# Side-chain edits in a minibinder against a Tannerella forsythia protein

A protein surface that mixes nonpolar side chains with polar and charged ones poses a problem of balance. A binder gains by shielding hydrocarbon from water, but pays for every polar group it buries without a partner. The largely helical site considered here, on the fucosyltransferase C-terminal domain-containing protein of Tannerella forsythia, presented this problem to an 85-residue helical minibinder.

The target sequence, possibly a single domain of the protein, was: MMVSSPFNKSHRLEYIQELMKYIKIDSYGKVFNNKRLENDTGQTSKLELYRNYKFVIAFENSIETDYVTEKFFDPLSVCSVPIYYGAPNIKEFMPGENCFIDVRDFNNPYELSLYINDCCNDDSLYQTFFYWKDKPLCHSFIQKAVLQYENPFIRLCKFLSSR

The starting binder sequence was: SLENARRVARLFARMDRVSDKIVAIAKRGSPDDLPEFKALLAEYKETVTELYKRAASFKQGMEVWYKQQKLKKEINEALDELEAQ

Structure prediction before any mutation:
Amino acid sequence: MMVSSPFNKSHRLEYIQELMKYIKIDSYGKVFNNKRLENDTGQTSKLELYRNYKFVIAFENSIETDYVTEKFFDPLSVCSVPIYYGAPNIKEFMPGENCFIDVRDFNNPYELSLYINDCCNDDSLYQTFFYWKDKPLCHSFIQKAVLQYENPFIRLCKFLSSR
Amino acid sequence: SLENARRVARLFARMDRVSDKIVAIAKRGSPDDLPEFKALLAEYKETVTELYKRAASFKQGMEVWYKQQKLKKEINEALDELEAQ
């Protein structure tokens, strides 16, 4: 499942197009869309939709260190598993171990699709993505969430200092 | 537990109060506020850290995260307005 915009600085659309050859992807956004929400209420309707999917495509529109968005976190909040492509340091943002699939761990979309199908056909394997919910949150996640202050606070500090 | 829930609620209220004061500083744009801003930023970081440590669920952690994004947006908007004057 995915909801996407036409912004493609990460070249995610080319990867998704190839992946769609091997697995069925329901797309609700403006790109590759083949489904439509009947009662779109924004964030709330998106989260309810995610509950119906085992996996959610979570491809960032840009690849930058620390650039991690709600695309990663929203599926985790409703017990779906993000298939992530984005920040090189994404593992620093995990709330727990084995909570997501990193596209970078696979040589190509075909090999990723084989793993996704294995998870869909083996419930015990799929359930391993949720063992983290019974454990304390990762320390690195806490530190990164606290330190995600940088541009606006630095901008304000510089503004007040230069006046 | 009920005690933890009440402490979390007080921490969220503190986060909101500190956030509002930081936004007010950003809207004023006065260099006289720099020492207060630094103190408020330190209190903000401490409050946010404690909230994450006490979050009983990922949902509570995401609530903290969304509030952080809201504050960042409000600071940028306030400064954009000052720089346009």
């Amino acid at each position: 499942m995915m909801v996407s915009s036409p912004f493609n600085k990460s070249h995610r659309l080319e990867y998704i197009q190839e992946l769609m050859k091997y697995i069925k992807i329901d797309s609700y956004g403006k790109v590759f869309n083949n489904k439509r929400l009947e009662n779109d209420t924004g964030q709330t309707s998106k989260l309810e939709l995610y509950r119906n999917y085992k996996f959610v495509i979570a491809f960032e529109n840009s690849i930058e260190t620390d650039y991690v968005t709600e695309k990663f976190f929203d599926p985790l909040s409703v017990c779906s598993v993000p298939i992530y492509y984005g920040a090189p340091n994404i593992k620093e943002f995990m709330p727990g171990e084995n909570c997501f699939i990193d596209v970078r761990d696979f040589n190509n979309p075909y090999e990723l699709s084989l793993y996704i199908n294995d998870c869909c056909n083996d419930d015990s394997l799929y359930q391993t993505f949720f063992y983290w919910k019974d454990k304390p949150l990762c320390h690195s996640f806490i530190q990164k969430a606290v330190l995600q202050y940088e541009n606006p606070f630095i901008r304000l500090c510089k503004f007040l200092s230069s006046r | 537990s009920l005690e933890n829930a009440r402490r979390v609620a007080r921490l969220f209220a503190r986060m909101d109060r500190v956030s509002d004061k930081i936004v007010a500083i950003a809207k004023r744009g006065s260099p006289d506020d720099l020492p207060e801003f630094k103190a408020l930023l330190a209190e903000y970081k401490e409050t946010v850290t404690e909230l994450y440590k006490r979050a009983a669920s990922f949902k509570q952690g995401m609530e903290v995260w969304y509030k952080q994004q809201k504050l960042k947006k409000e600071i940028n908007e306030a400064l954009d307005e000052l720089e346009a004057q």

All structures and effects on binding were computed, so they are plausible estimates and not measurements. Each mutant was built from, and compared with, the best design so far, called the template. Edits always refer to binder residues.

## 1. Y66->A + N76->M

Both edits lay in helix 3. The starting design could not be placed reliably on the target, so neither original residue had assignable contacts. Predicted binding was level with that of the template.

In the mutant, M76 rested against target P152 and R155, while A66 found no consistent partner. These contacts brought no net advantage, and the edits were not kept.

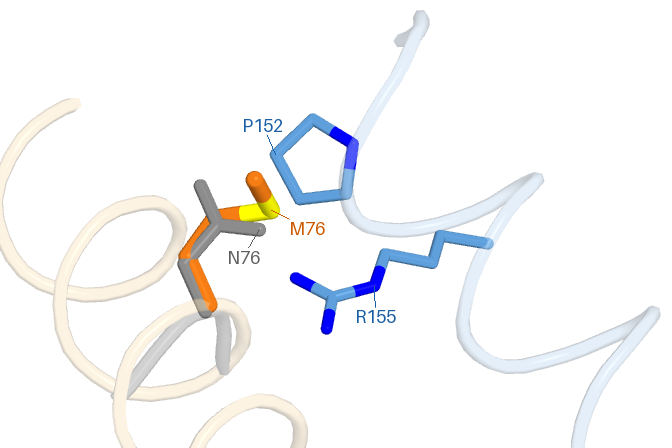
N76->M near target P152 and R155, with the old binder laid onto the new pose, the old side chain in gray, the new one in orange and target residues in blue. Only one of the repeated predictions is pictured each time, with dashes for its possible hydrogen bonds; some don't hold up in repeat predictions, and the text doesn't count them.

## 2. I75->V

This edit removed one carbon from a helix 3 isoleucine whose partners were undefined in the starting design. It was predicted to have essentially no effect on binding. The binder's placement remained uncertain, and the template was retained.

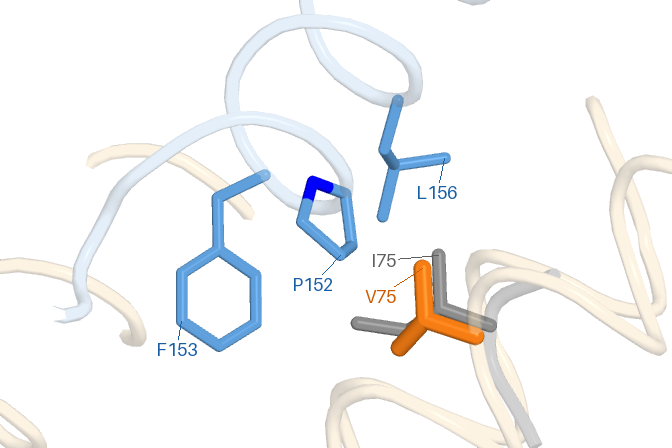
I75->V with target P152, F153 and L156.

## 3. I75->R

The same isoleucine, still without known partners, was exchanged for a long, positively charged arginine. The mutant was modelled to engage the target about as strongly as the template did, and was set aside. Since neither design had a dependable pose, the tie was weak evidence that this position could accept a charge.

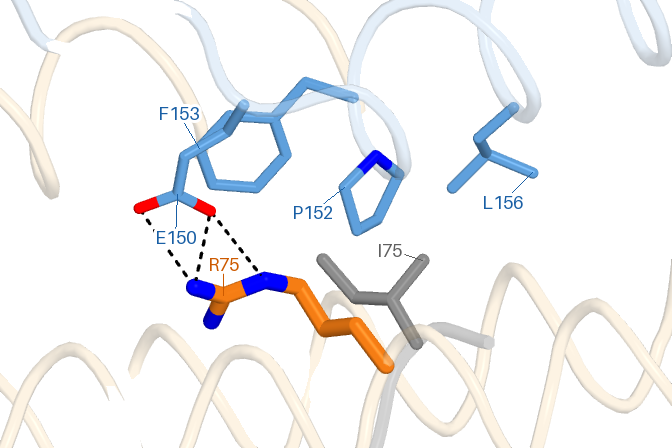
I75->R with target E150, P152, F153 and L156.

## 4. S30->V + D80->Q

A loop serine became nonpolar and a helix 3 aspartate lost its charge, both at positions with unresolved contacts. Expected binding stayed about where it was. Again no reliable arrangement of the complex emerged to interpret, and neither edit was carried forward.

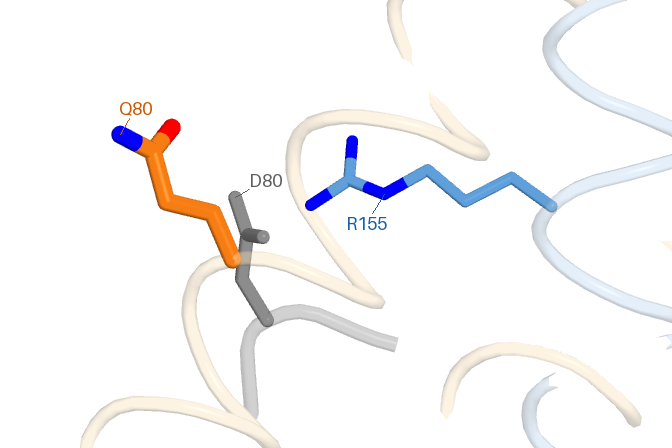
D80->Q with target R155.

## 5. Y52->W + Y66->Q

Two tyrosines without established contacts were replaced, one in helix 2 by the larger tryptophan and one in helix 3 by glutamine. Computed binding was flat relative to the template.

W52 lay across a nonpolar patch formed by target L137, F141, I142, A145 and V146, whereas Q66 made no lasting contact. An indole ring suits such a surface, but its contribution could not be separated from that of the second edit. The starting design remained the template.

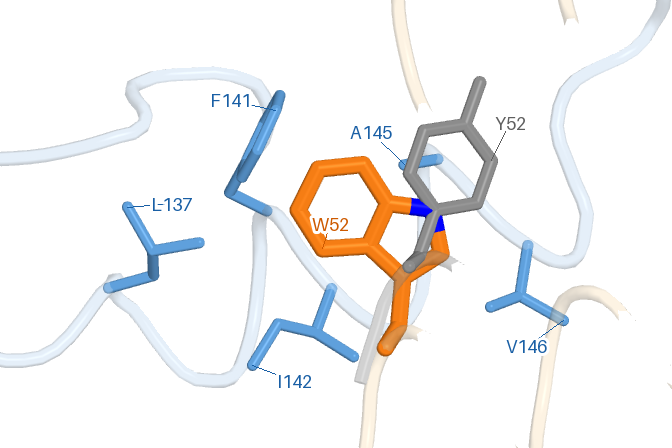
Y52->W with target L137, F141, I142, A145 and V146.

## 6. K53->Y

A flexible, charged lysine in helix 2, with no defined partners, was replaced by tyrosine. The edit was predicted to enhance binding, and the mutant became the template.

The binder now adopted a well-defined pose, in which Y53 formed a hydrogen bond to target H139 and leaned against target I142. Tyrosine probably suited this spot because its ring could cover a nonpolar side chain while its hydroxyl reached a polar neighbour.

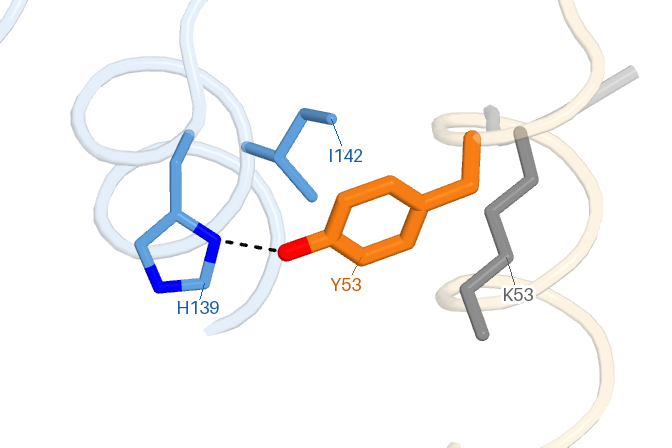
K53->Y with target H139 and I142.

## 7. S30->D

The binder's loop residue S30, which only grazed target L160, became aspartate. In the prediction, this mutant held the target about as firmly as the template did.

D30 remained equally peripheral, and binder I25 lost its contact with target L160. The added charge presumably stayed in water at the rim of the interface, where it cost little. The edit was not retained.

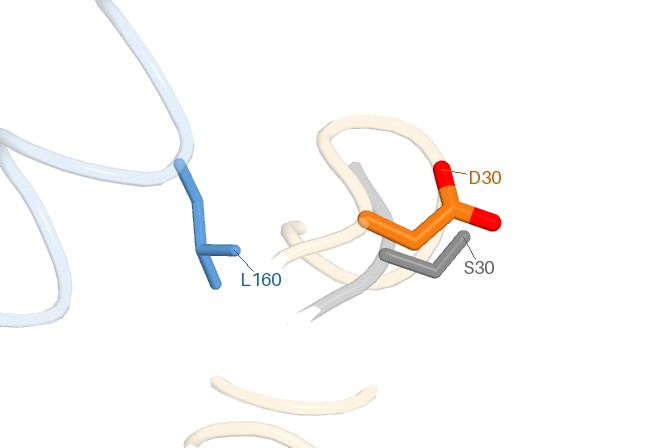
S30->D with target L160.

## 8. K27->Q + I75->V

K27 in helix 1 had no persistent target contact, while I75 in helix 3 sat against target P152, F153 and L156. With both replaced, modelled binding was essentially unchanged.

Q27 also stayed unengaged, and V75 kept target P152 and F153 but no longer reached L156. Elsewhere, binder Y53 and W65 gained packing against target H139 and E70, respectively, and binder I25 parted from target L160. Valine apparently preserved enough of the branched, nonpolar surface. The template stood.

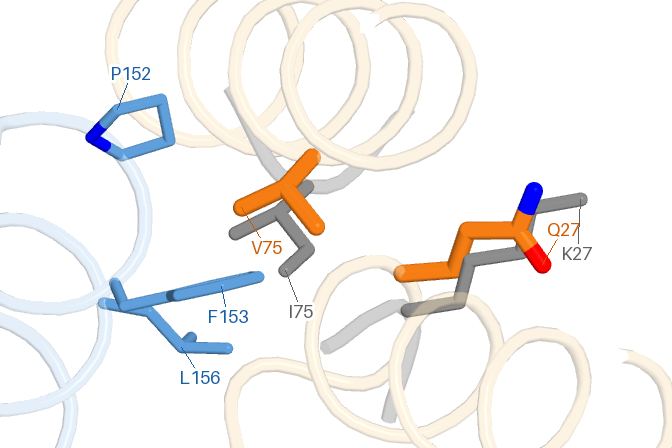
K27->Q + I75->V with target P152, F153 and L156.

## 9. S30->D + Y53->E

Acidic residues replaced both S30, at the fringe of target L160, and Y53, which had hydrogen-bonded to target H139 and covered I142. Predicted binding fell below that of the template, and the mutant was dropped.

D30 still brushed target L160, but E53 had no stable partner. Binder I25 and I75 also lost their respective contacts with target L160 and L156. Because S30->D alone had been neutral, Y53->E was the likely cause. Glutamate, like the original lysine, offered a charge where an aromatic ring seemed to be preferred.

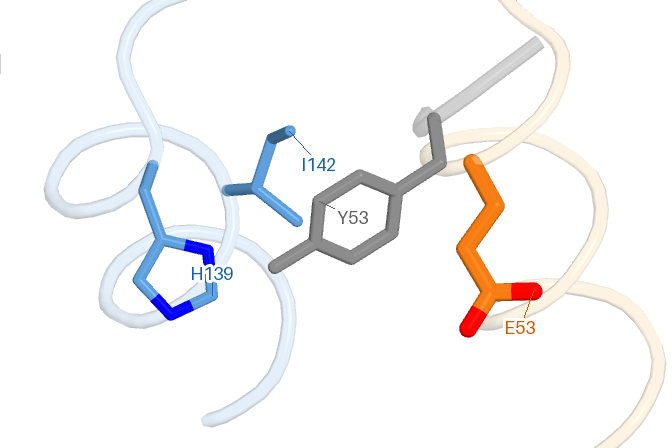
Y53->E with target H139 and I142.

## 10. Q68->Y + L79->W

Two helix 3 residues became large aromatics. Q68 had formed a hydrogen bond to the backbone of target A145, and L79 had nestled among target R155, L156 and F159. The pair was predicted to reduce binding sharply and was rejected.

The mutant no longer had a trustworthy pose. Bulky rings may have crowded a closely fitted helix face, and the glutamine amide was removed as well, but the loss could not be assigned to either edit alone.

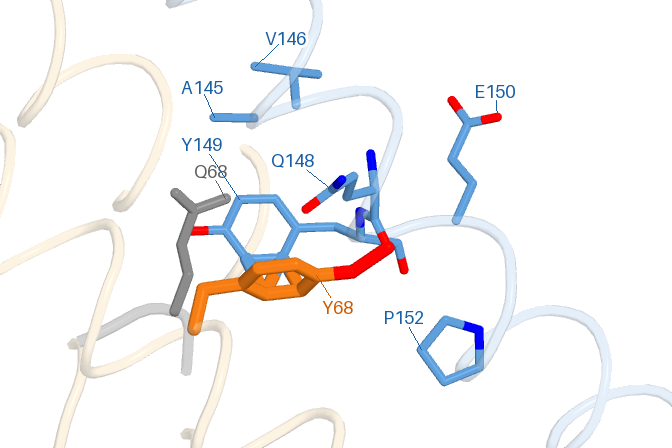
Q68->Y with target A145, V146, Q148, Y149, E150 and P152.

## 11. F58->E

F58 in helix 3 had occupied a mostly nonpolar pocket lined by target L76, S77, P95, W132 and L137. The glutamate mutant was modelled to engage the target less strongly than the template did, and was not kept.

Its position on the target became uncertain. A carboxylate is costly to strip of water, and this pocket probably offered little in compensation for that cost or for the missing ring.

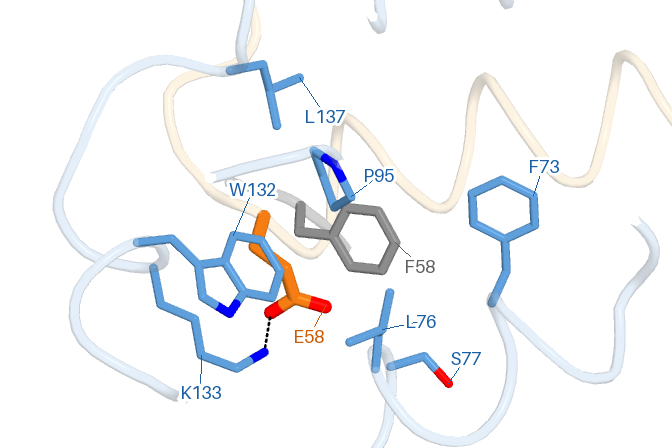
F58->E with target F73, L76, S77, P95, W132, K133 and L137.

## 12. M62->G

One turn further along helix 3, M62 had lain against target F73. When it was cut back to glycine, expected binding worsened.

The resulting complex was too poorly defined to assign contacts. Methionine fits well against aromatic rings and glycine tends to destabilize helices, so lost packing, a looser helix or both could have been responsible. The template kept M62.

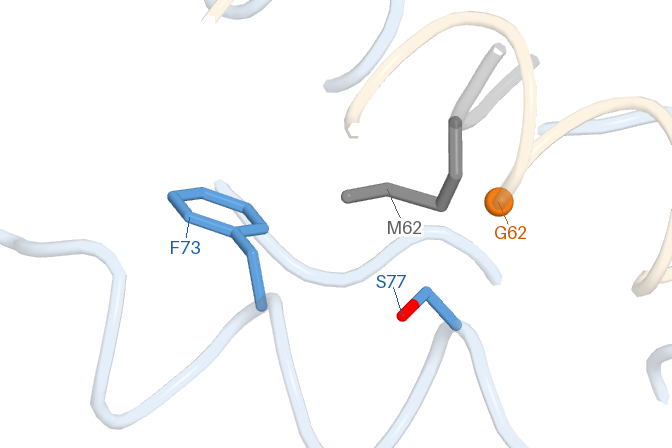
M62->G with target F73 and S77.

## 13. P31->I + F58->L

P31 in helix 2, which only skimmed target L160, became isoleucine, and F58, in the pocket around target W132, became leucine. Computed binding was down against the template, and both edits were discarded.

The binder could not be positioned with confidence. Together with F58->E, this suggested that the pocket needed the size and flat shape of phenylalanine as well as its nonpolar character. An effect of P31->I could not be excluded, however.

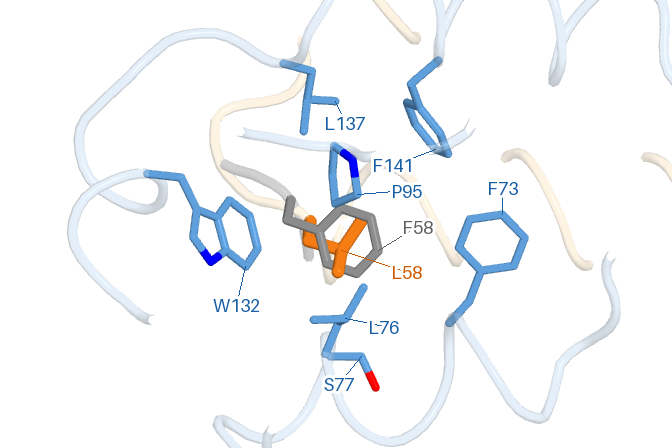
F58->L with target F73, L76, S77, P95, W132, L137 and F141.

## 14. E83->A

Near the end of helix 3, E83 had formed a salt bridge with target R155 and touched target F159. Shortening it to alanine was predicted to leave binding much the same.

A83 kept neither interaction, and binder I25 lost contact with target L160. The salt bridge was apparently dispensable, perhaps because ion pairs near the edge of an interface compete with water and yield little net energy. The template was unchanged.

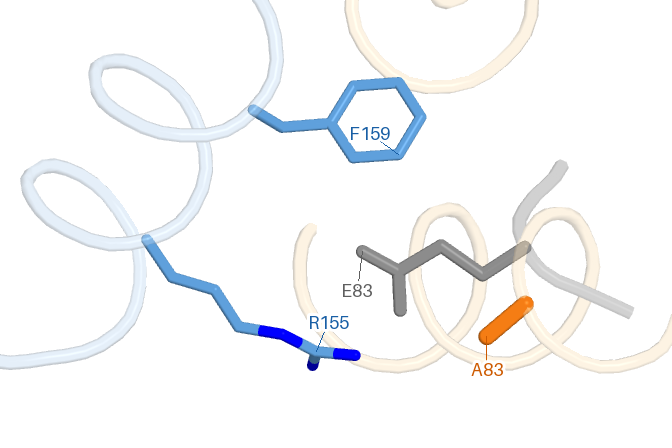
E83->A with target R155 and F159.

## 15. Q68->S

Q68, the helix 3 partner of the target A145 backbone, was replaced by the shorter but still polar serine. This mutant was expected to bind less strongly than the template, and it was not adopted.

S68 made no sustained contact. Binder W65 gained a contact with target A145, while binder I25 lost its contact with target L160. Serine was probably too short to reach the backbone. Glutamine's combination of reach and a slim hydrogen-bonding tip would also fit the result for the double mutant containing Y68.

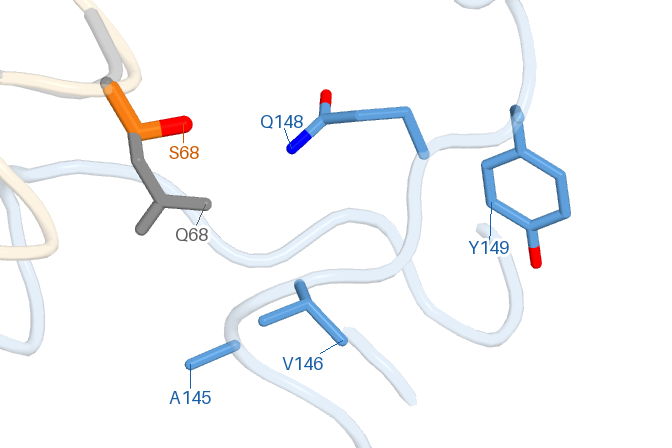
Q68->S with target A145, V146, Q148 and Y149.

## 16. K38->I + L41->K

These edits exchanged charged and nonpolar character at two helix 2 positions. K38 had made only glancing contact with target C157, and L41 had rested on target F153. Predicted binding improved, and both edits entered the template.

I38 had no regular partner, while K41 still lay on target F153, presumably through its hydrocarbon stem. Further away, binder F58 gained target F73 and F141, binder Q68 added a hydrogen bond to the target V146 backbone, and binder I75 lost target L156. The local contacts did not explain the gain. The binder may have settled slightly differently, but neither edit could be credited alone.

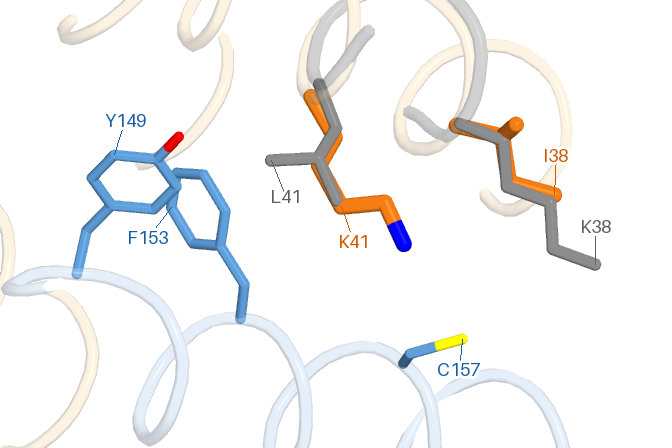
K38->I + L41->K with target Y149, F153 and C157.

## 17. K59->E

This edit reversed the charge of a helix 3 lysine that had no consistent contact with the target. Modelled binding rose above that of the template, which this mutant replaced.

E59 formed a salt bridge with target K133. The edit probably turned a repulsion between nearby lysines into an attraction, immediately beside the pocket holding binder F58.

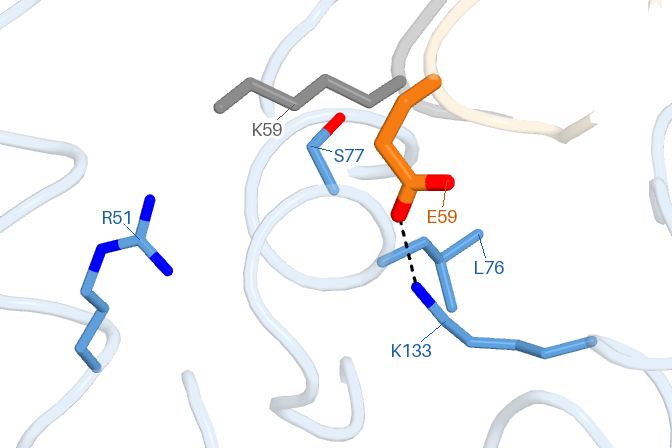
K59->E with target R51, L76, S77 and K133.

## 18. K41->A + G61->A

Alanine replaced both K41 in helix 2, which had contacted target F153, and G61 in helix 3, which had no stable partner. The pair was predicted to strengthen binding and was carried forward.

A41 still touched target F153, and A61 now met target F141, which binder Y52 ceased to contact. The added methyl at position 61 may have filled a small gap and steadied the helix, while A41 may have avoided holding a charge beside an aromatic ring. The two contributions were not separated.

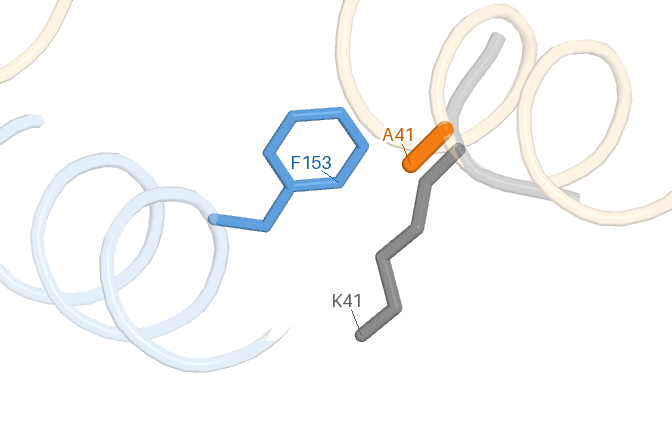
K41->A with target F153.

## The resulting design and the preferences of the site

Mutant 18 ranked highest, with predicted binding far better than that of the starting design and a confidently modelled interface. It differed from the start by K38->I + L41->A + K53->Y + K59->E + G61->A.

Its sequence was: SLENARRVARLFARMDRVSDKIVAIAKRGSPDDLPEFIALAAEYKETVTELYYRAASFEQAMEVWYKQQKLKKEINEALDELEAQ

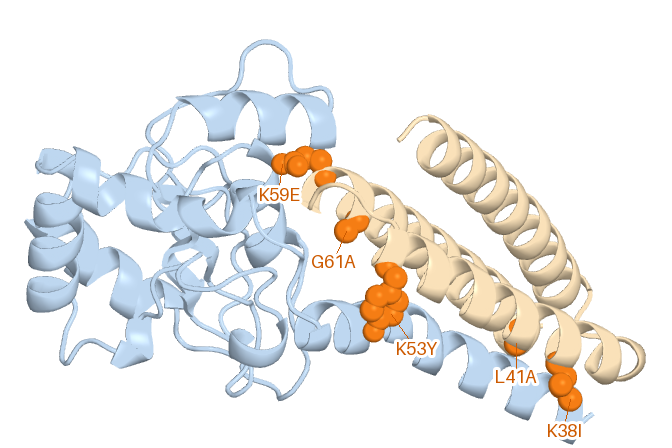
The whole final complex, with the target in pale blue, the binder in pale orange and side chains that differ from the start as orange spheres.

The predictions favored a closely fitted nonpolar core along binder helix 3. Phenylalanine was preferred at position 58, in the pocket around target L76, W132 and L137, and methionine at 62 against target F73. Alanines at binder positions 41 and 61, facing target F153 and F141, were favored as a pair. Binder F37, I75 and L79 covered the nonpolar target stretch from P152 to L160, and valine was tolerated at 75. Binder Y52 and W65 added aromatic surface, although their individual importance, like that of F37, was not established.

Among polar interactions, the predictions favored tyrosine at binder position 53 beside target H139 and I142, glutamine at 68 reaching the target backbone at A145 and V146, and glutamate at 59 opposite target K133. The salt bridge from binder E83 and the loop residue at position 30 mattered less.

The models argued against a charged residue at binder position 53, an acid at 58, glycine at 62 and a short side chain at 68. On the less direct evidence of double mutants, they also disfavored leucine at 58 and bulky aromatics placed together at 68 and 79.